A binder for this site on 40S ribosomal protein S19 from Euryarchaeota has to reconcile two kinds of chemistry. The largely helical surface mixes nonpolar side chains, which favor burial, with charged and polar ones, which are costly to take out of water unless they find a partner.

The target sequence is: MQKRQIDIVKNHILRRFLNKTMIGMNYVNRQNIHVKKIGGDIVQKAIDELIKDGFLETHHKDCISINPRMLKSIGEHLEKS

The starting binder is an antibody Fv: VH: EVQLVQSGAEVKKPGSSVKVSCKASGGTFSDYIYSWVRQAPGQGLEWMGGIDPYDGNTNYAQKFQGRVTITADESTSTAYMELSSLRSEDTAVYYCARSDTSVLGFGSWGQGTLVTVSS VL: NFMLTQPHSVSESPGKTVTISCTRSSGSIGSIAVYWYQQRPGSAPTTVIYRDDKRPSGVPDRFSGSIDSSSNSASLTISGLKTEDEADYYCQSIDLSVRSAVFGGGTKLTVL

Co-folded model of the target and the binder:
């Protein structure tokens, strides 16, 4: 089964957030998220999908972090990838 | 086969510096956090700091802030730890450790590097 | 900032079951993942439990991990003890306030 480009970007964002412990109250402005060789519109759509998946939570206007209640699910998801 | 191979043992004088290397194989180097953990003789494990090779971001334990520098070279898949102003209490085995895919802990460990600090 | 407290030593006979505790001093043990490492004498640590209760490939299923919210602790349970299980065991978690790994003090397991 062919993986979508956005699914690859989503997993990259999750690994980056876990690497930086951007979890719960350790949030970042979504406008500061960049992925090498990937357009900003795709990055922001990937963030929207991660929020819909429940993997990311929102803070204030444009800040995001990993939902700490989903850490186990995120780990299982990335392991399958 | 060994995934994290560290440089050999070192004997150093107080006040000097040591730089230990950790060559990684297996997986994409920049997908993981590389941490340094030391163990003094007869003691437990002590986290010193880590690096994200993707952007070079580092994080150091308070105890070592100002004395430790952790770097990474993606072209050689190698992480480095340099500890300066060495004291006798810095005598320890120094381990590199690679995160697992969730990056909340360690999936692989190097063989360790003994650093002995003596006059 | 929190500490992880482990018993200094535990012992049990071959074939029996041992449980090693890892108690978190402040904040919830369940707020982030707990890992367990085995270190045999003279060797580097190896990971035996990741993300609370998962075993890496090659780790026998007699090793299990669990979380107990009521005592604010994690546990490593080793059933069917073998002499090769004699080692030091460390729990580890993450302190998000300072973005650092935190190790427990370690537990020496003696078999017989």
């Amino acid at each position: 089964m062919q993986k979508r480009q956005i699914d690859i970007v989503k997993n990259h964002i999750l690994r980056r957030f876990l690497n930086k412990t951007m979890i719960g109250m350790n949030y970042v402005n979504r406008q500061n998220i960049h992925v090498k060789k990937i357009g900003g519109d795709i990055v922001q759509k990937a963030i929207d999908e991660l929020i819909k998946d429940g993997f990311l939570e929102t803070h204030h206007k444009d800040c995001i972090s990993i939902n700490p209640r989903m850490l186990k699910s995120i780990g299982e998801h990335l392991e399958k990838s | 086969e060994v995934q994290l191979v560290q440089s050999g043992a070192e004997v150093k004088k107080p006040g000097s510096s040591v730089k230990v290397s950790c060559k990684a194989s297996g997986g994409t180097f920049s997908d993981y956090i590389y941490s340094w953990v030391r163990q003094a003789p007869g003691q437990g494990l002590e986290w010193m700091g880590g690096i994200d090779p993707y952007d070079g971001n580092t994080n150091y334990a308070q105890k070592f802030q100002g004395r430790v520098t952790i770097t990474a070279d993606e072209s050689t898949s190698t992480a480095y730890m340099e500890l300066s102003s060495l004291r006798s209490e810095d005598t320890a085995v120094y381990y590199c450790a690679r995160s697992d895919t969730s990056v909340l802990g360690f999936g692989s460990w190097g063989q360790g590097t003994l650093v002995t600090v003596s006059s | 900032n929190f500490m992880l407290t482990q018993p200094h030593s535990v012992s049990e006979s071959p074939g029996k079951t041992v449980t090693i505790s890892c108690t978190r001093s402040s904040g919830s043990i369940g707020s982030i993942a707990v890992y367990w490492y085995q270190q045999r004498p003279g060797s580097a640590p190896t990971t035996v439990i990741y993300r609370d209760d998962k075993r890496p490939s090659g780790v026998p299923d007699r090793f299990s991990g669990s979380i107990d919210s009521s005592s604010n602790s994690a546990s490593l349970t080793i059933s069917g003890l073998k002499t090769e299980d004699e080692a030091d065991y460390y729990c580890q978690s993450i302190d998000l306030s300072v973005r650092s790994a935190v190790f427990g003090g370690g537990t020496k397991l003696t078999v017989l």

Every structure and change in binding described here comes from computation, not experiment. Binder residues carry H: for the heavy chain or L: for the light, target residues have no prefix, and numbering runs sequentially along each chain. Each round alters the working design, the best variant so far.

In round 1, after L:Leu96Asn, the binder is predicted to hold the target more loosely than the starting design does. This CDR-L3 leucine rests against Thr21 and Ile23 while its backbone hydrogen-bonds to Asn26. Asparagine is similar in size but polar, so it probably suits Ile23 less well, though the variant cannot be placed reliably. Leucine stays.

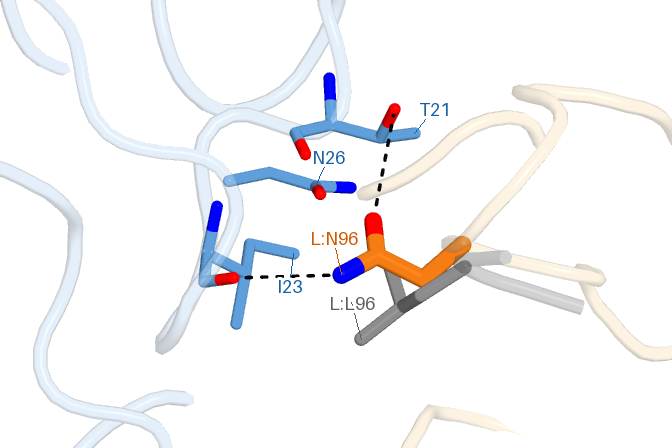
L:Leu96Asn is shown with the old side chain in gray, the new in orange, and target residues Thr21, Ile23 and Asn26 in blue. The close-ups each come from a single predicted structure, whose polar contacts are dashed; only those that persist from model to model count as bonds in the text.

The round 2 variant, L:Tyr50Phe with L:Arg51Gly, is predicted to be strongly affinity-lowering. The framework tyrosine hydrogen-bonds to Glu79, while the CDR-L2 arginine forms a salt bridge with it and lies against Gly75. The new geometry is uncertain, but neither replacement offers the carboxylate a polar side chain, a plausible cost. Both are dropped.

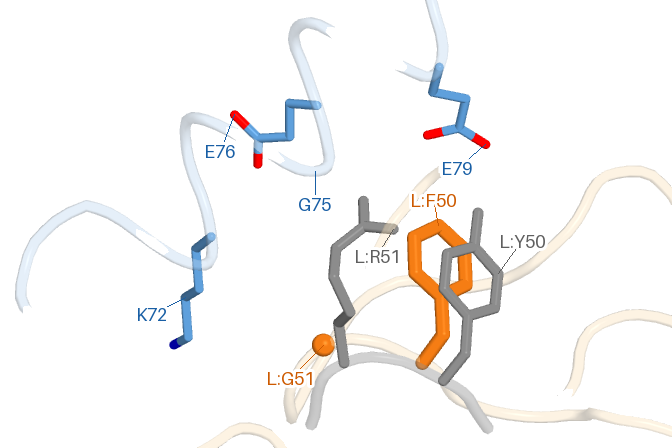
L:Tyr50Phe and L:Arg51Gly appear with Lys72, Gly75, Glu76 and Glu79.

With L:Ile94Asn and L:Arg99Asn in round 3, affinity is expected to fall sharply. In CDR-L3, the isoleucine only grazes Thr21, and the arginine brushes Lys20, Thr21, Met22 and Asn26. Such light contacts do not explain the loss, and the discarded variant yields no dependable structure.

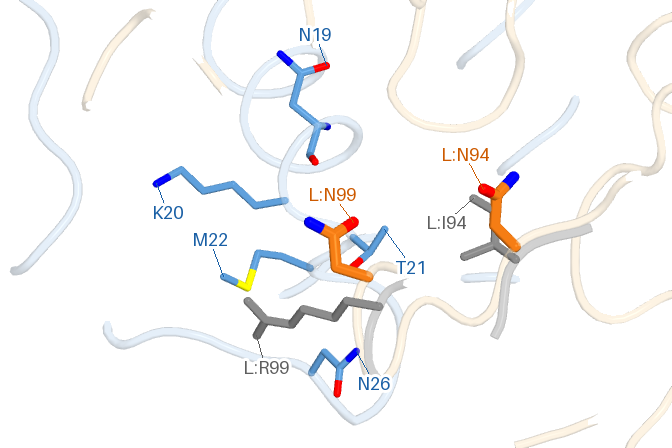
L:Ile94Asn and L:Arg99Asn are overlaid on the earlier pose near Lys20, Thr21, Met22 and Asn26.

After H:Asp52Trp and L:Leu96Lys in round 4, the modelled grip is far looser than the working design's. The CDR-H2 aspartate pairs with Arg16, a salt bridge that bulky, neutral tryptophan cannot make, and lysine brings charge to a position beside Ile23. With no trustworthy placement, either swap could be responsible, and neither is kept.

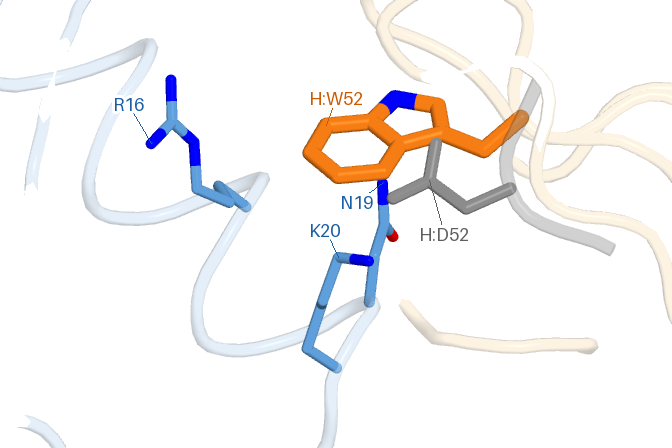
H:Asp52Trp is shown with Arg16, Asn19 and Lys20.

Variant H:Ser102Ile, in round 5, is computed to be affinity-enhancing. The CDR-H3 serine scarcely reaches Leu18 and Gly75, whereas isoleucine nestles against Leu18 and Asn19 and makes a backbone hydrogen bond to Asn19. The binder also shifts, bringing H:Thr101 onto Leu18 and H:Leu104 onto Gly75, while H:Tyr54 leaves Lys36. Added nonpolar surface and this reseating probably both contribute. The swap enters the working design.

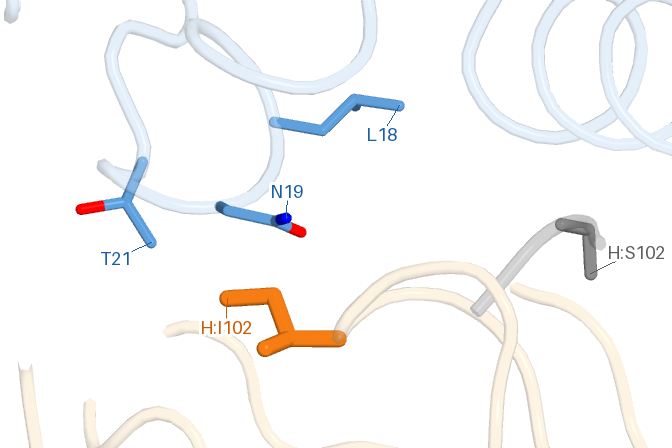
H:Ser102Ile appears near Leu18, Asn19 and Thr21, with the old binder overlaid on the new pose.

With H:Ile102Ser and H:Val103His in round 6, predicted affinity drops steeply. The first swap undoes the preceding gain, and the second replaces a valine lying against Leu18 with a larger, more polar ring. No clear binding arrangement emerges, but poorer nonpolar cover for Leu18 is a reasonable inference. The pair is set aside.

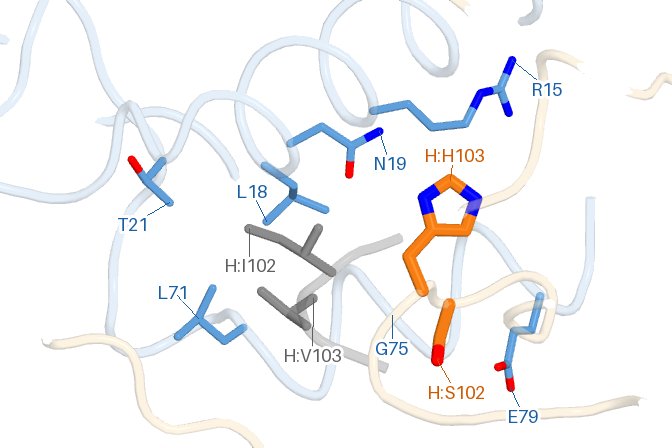
H:Ile102Ser and H:Val103His are superimposed on the earlier pose, with target residues including Leu18, Asn19 and Leu71.

Following H:Asp55Pro and H:Leu104Phe in round 7, the binder is expected to hold on more loosely. Proline gives up the CDR-H2 aspartate's salt bridges to Arg16 and Lys20. In CDR-H3, leucine's contact with Gly75 gives way to phenylalanine's faint touch on Leu18. As the binder moves, H:Asp52 and H:Tyr54 also lose Arg16, which new hydrogen bonds from L:Arg99 apparently fail to offset. The working design stands.

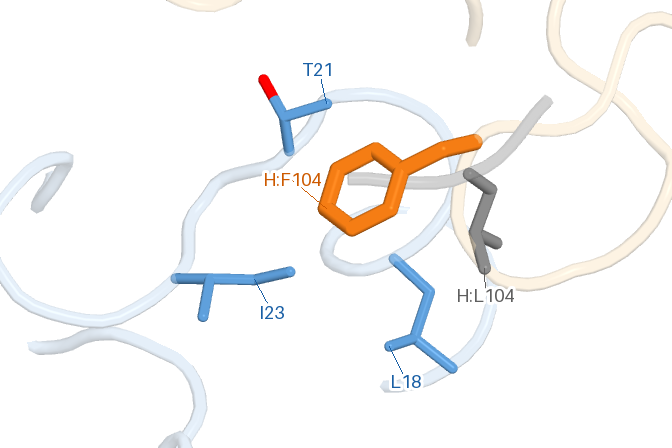
H:Leu104Phe is drawn with Leu18, Thr21 and Ile23, the old binder superimposed on the new pose.

The round 8 variant, H:Tyr54Arg with H:Asp55Ser, is modelled as strongly affinity-lowering. The CDR-H2 tyrosine leans on His12 and Arg16, and the aspartate balances Arg16 and Lys20. The new contacts are unresolved, but adding a positive charge while removing a negative one probably clashes with this basic patch. Neither swap is retained.

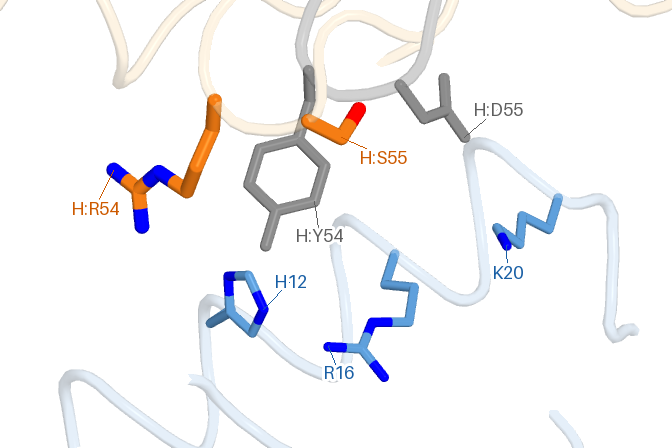
H:Tyr54Arg and H:Asp55Ser appear with His12, Arg16 and Lys20.

Given L:Ile32Thr and L:Tyr50Phe in round 9, affinity is predicted to decrease greatly. Before and after, the CDR-L1 residue only skims Lys72 and the framework ring only skims Glu79. Elsewhere, H:Ile102 loses its packing against Leu18, but the contacts hardly account for so large an effect. This pair is also left behind.

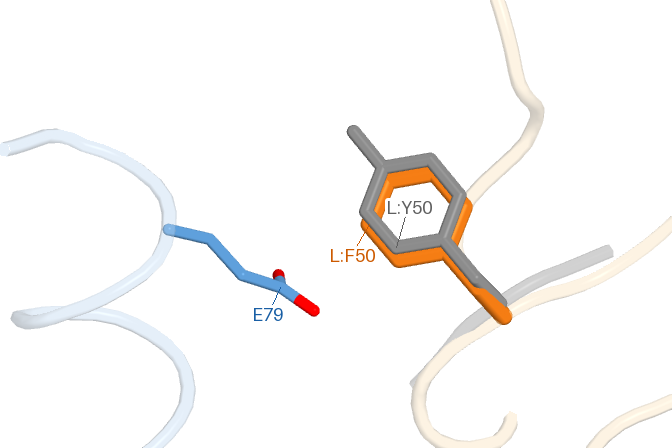
L:Tyr50Phe is shown beside Glu79.

After H:Ile33Val and H:Leu104Phe in round 10, the computed hold is far tighter than the working design's. The smaller CDR-H1 residue eases away from Asn19, while phenylalanine keeps leucine's contact with Gly75 and also reaches Leu71. H:Asp31 gains a salt bridge to Arg15, although H:Ile102 slips off Leu18. The same phenylalanine is part of the unfavorable pair in round 7, so any benefit from its broad ring seems to depend on the accompanying swap and the binder's seating. Both swaps are carried forward.

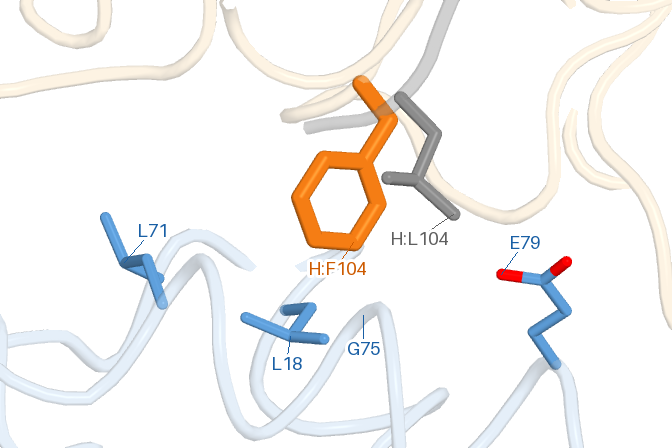
H:Leu104Phe appears among Leu18, Leu71, Gly75 and Glu79.

In round 11, variant H:Tyr54Gln with H:Val103Trp is predicted to be severely affinity-lowering. The tyrosine now hydrogen-bonds to His12 besides lying against it and Arg16, and the valine meets Leu18. Glutamine lacks the flat aromatic face and tryptophan may crowd Leu18, though no reliable structure confirms either idea. Both are rejected.

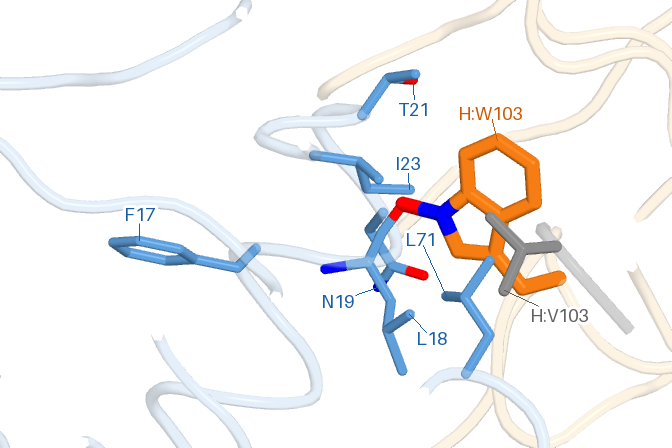
H:Val103Trp is drawn with target residues including Leu18, Ile23 and Leu71.

With H:Asp31Tyr and L:Leu96Tyr in round 12, affinity is expected to decrease sharply. The CDR-H1 tyrosine still lies against Arg15 and adds a backbone hydrogen bond to Asn19, but the salt bridge is gone. L:Tyr96 keeps Ile23 and reaches Leu71 and Asn26. Meanwhile, hydrogen bonds from H:Asp52 to Asn19 and H:Tyr54 to His12 disappear. Extra packing seems not to repay the lost polar pairings, and the working design is unchanged.

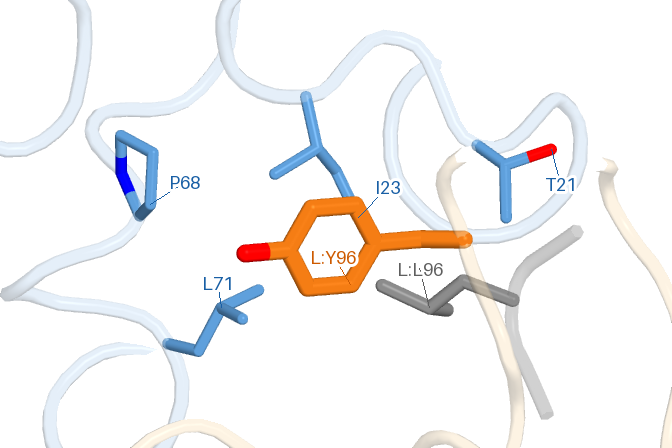
L:Leu96Tyr appears with Thr21, Ile23, Pro68 and Leu71.

After H:Tyr54Arg and H:Ile102Thr in round 13, the binder is predicted to hold on far more loosely. Arginine again puts positive charge where the ring meets His12 and Arg16, and threonine offers Asn19 less packing surface than isoleucine does. These explanations are tentative because the variant's placement is uncertain. Neither swap is adopted.

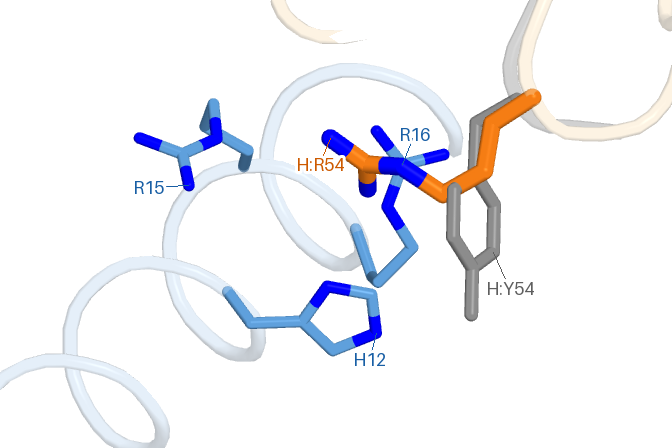
H:Tyr54Arg is overlaid on the earlier pose beside His12, Arg15 and Arg16.

The round 14 variant, H:Asp100Gln with L:Ile94Phe, is computed to be affinity-enhancing. Neither original residue has a lasting target contact. Phenylalanine now settles against Thr21, while the CDR-H3 glutamine lightly touches Arg15, Leu78 and Glu79. H:Asn57 and H:Asn59 also gain hydrogen bonds to the Asn19 backbone. The ring's longer reach may help, as may removing a negative charge near Glu79, but the effects cannot be separated. Both join the working design.

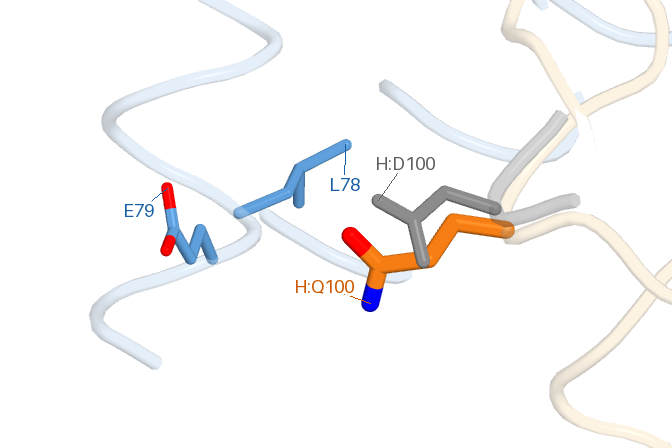
H:Asp100Gln is shown with Leu78 and Glu79.

With H:Asn57Tyr and L:Arg99Lys in round 15, predicted affinity stays about the same. The CDR-H2 tyrosine preserves packing against Lys20, and the lysine against Thr21, but the respective hydrogen bonds to the Asn19 backbone and Thr21 are lost. Those bonds may add little, since water can satisfy the same groups. The swaps are not taken up.

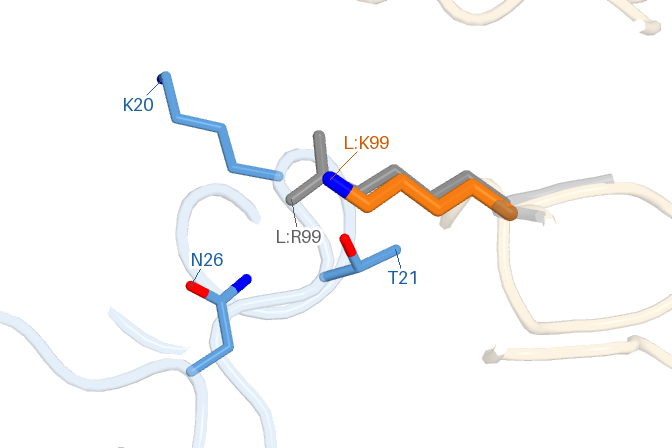
L:Arg99Lys appears with Lys20, Thr21 and Asn26.

The best of the series is therefore the round 14 design, which is predicted to bind far better than the start and has a confidently modelled interface. It carries H:Ile33Val, H:Asp100Gln, H:Ser102Ile, H:Leu104Phe and L:Ile94Phe.

Its sequence is: VH: EVQLVQSGAEVKKPGSSVKVSCKASGGTFSDYVYSWVRQAPGQGLEWMGGIDPYDGNTNYAQKFQGRVTITADESTSTAYMELSSLRSEDTAVYYCARSQTIVFGFGSWGQGTLVTVSS VL: NFMLTQPHSVSESPGKTVTISCTRSSGSIGSIAVYWYQQRPGSAPTTVIYRDDKRPSGVPDRFSGSIDSSSNSASLTISGLKTEDEADYYCQSFDLSVRSAVFGGGTKLTVL

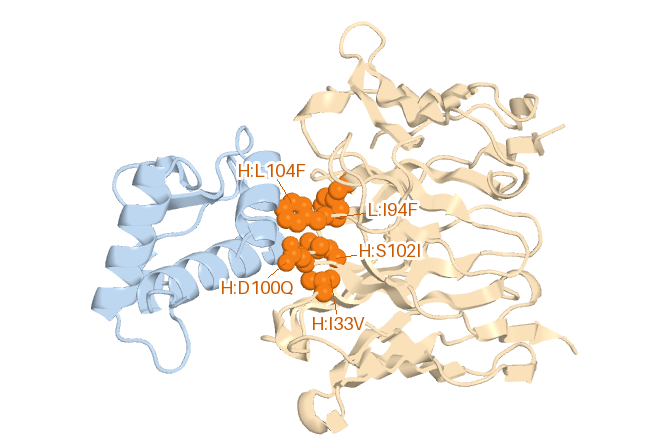
The whole final complex shows the target in pale blue, the binder in pale orange, and side chains that differ from the start as orange spheres.

For this target, the predictions favor a nonpolar center flanked by complementary charges. At the center, H:Ile102, H:Val103 and H:Phe104 cover Leu18, Asn19 and Gly75, while L:Ile32, L:Phe94 and L:Leu96 meet Leu71, Thr21 and Ile23. On the basic flank, the preferred residues are aspartates at H:31, H:52 and H:55, facing Arg15, Arg16 and Lys20, with the ring of H:Tyr54 against His12 and Arg16. On the other flank, L:Tyr50 and L:Arg51 offer Glu79 a hydroxyl and a positive charge, and L:Asp52 pairs with Lys72. H:57 and L:99 appear more tolerant, provided their packing survives.

The predictions disfavor positive charge at H:54, polar replacements in the center, and trading salt bridges for bulk. Only the preferences for isoleucine over serine at H:102 and leucine over asparagine at L:96 rest on single swaps; the others are inferred from paired swaps and modelled contacts.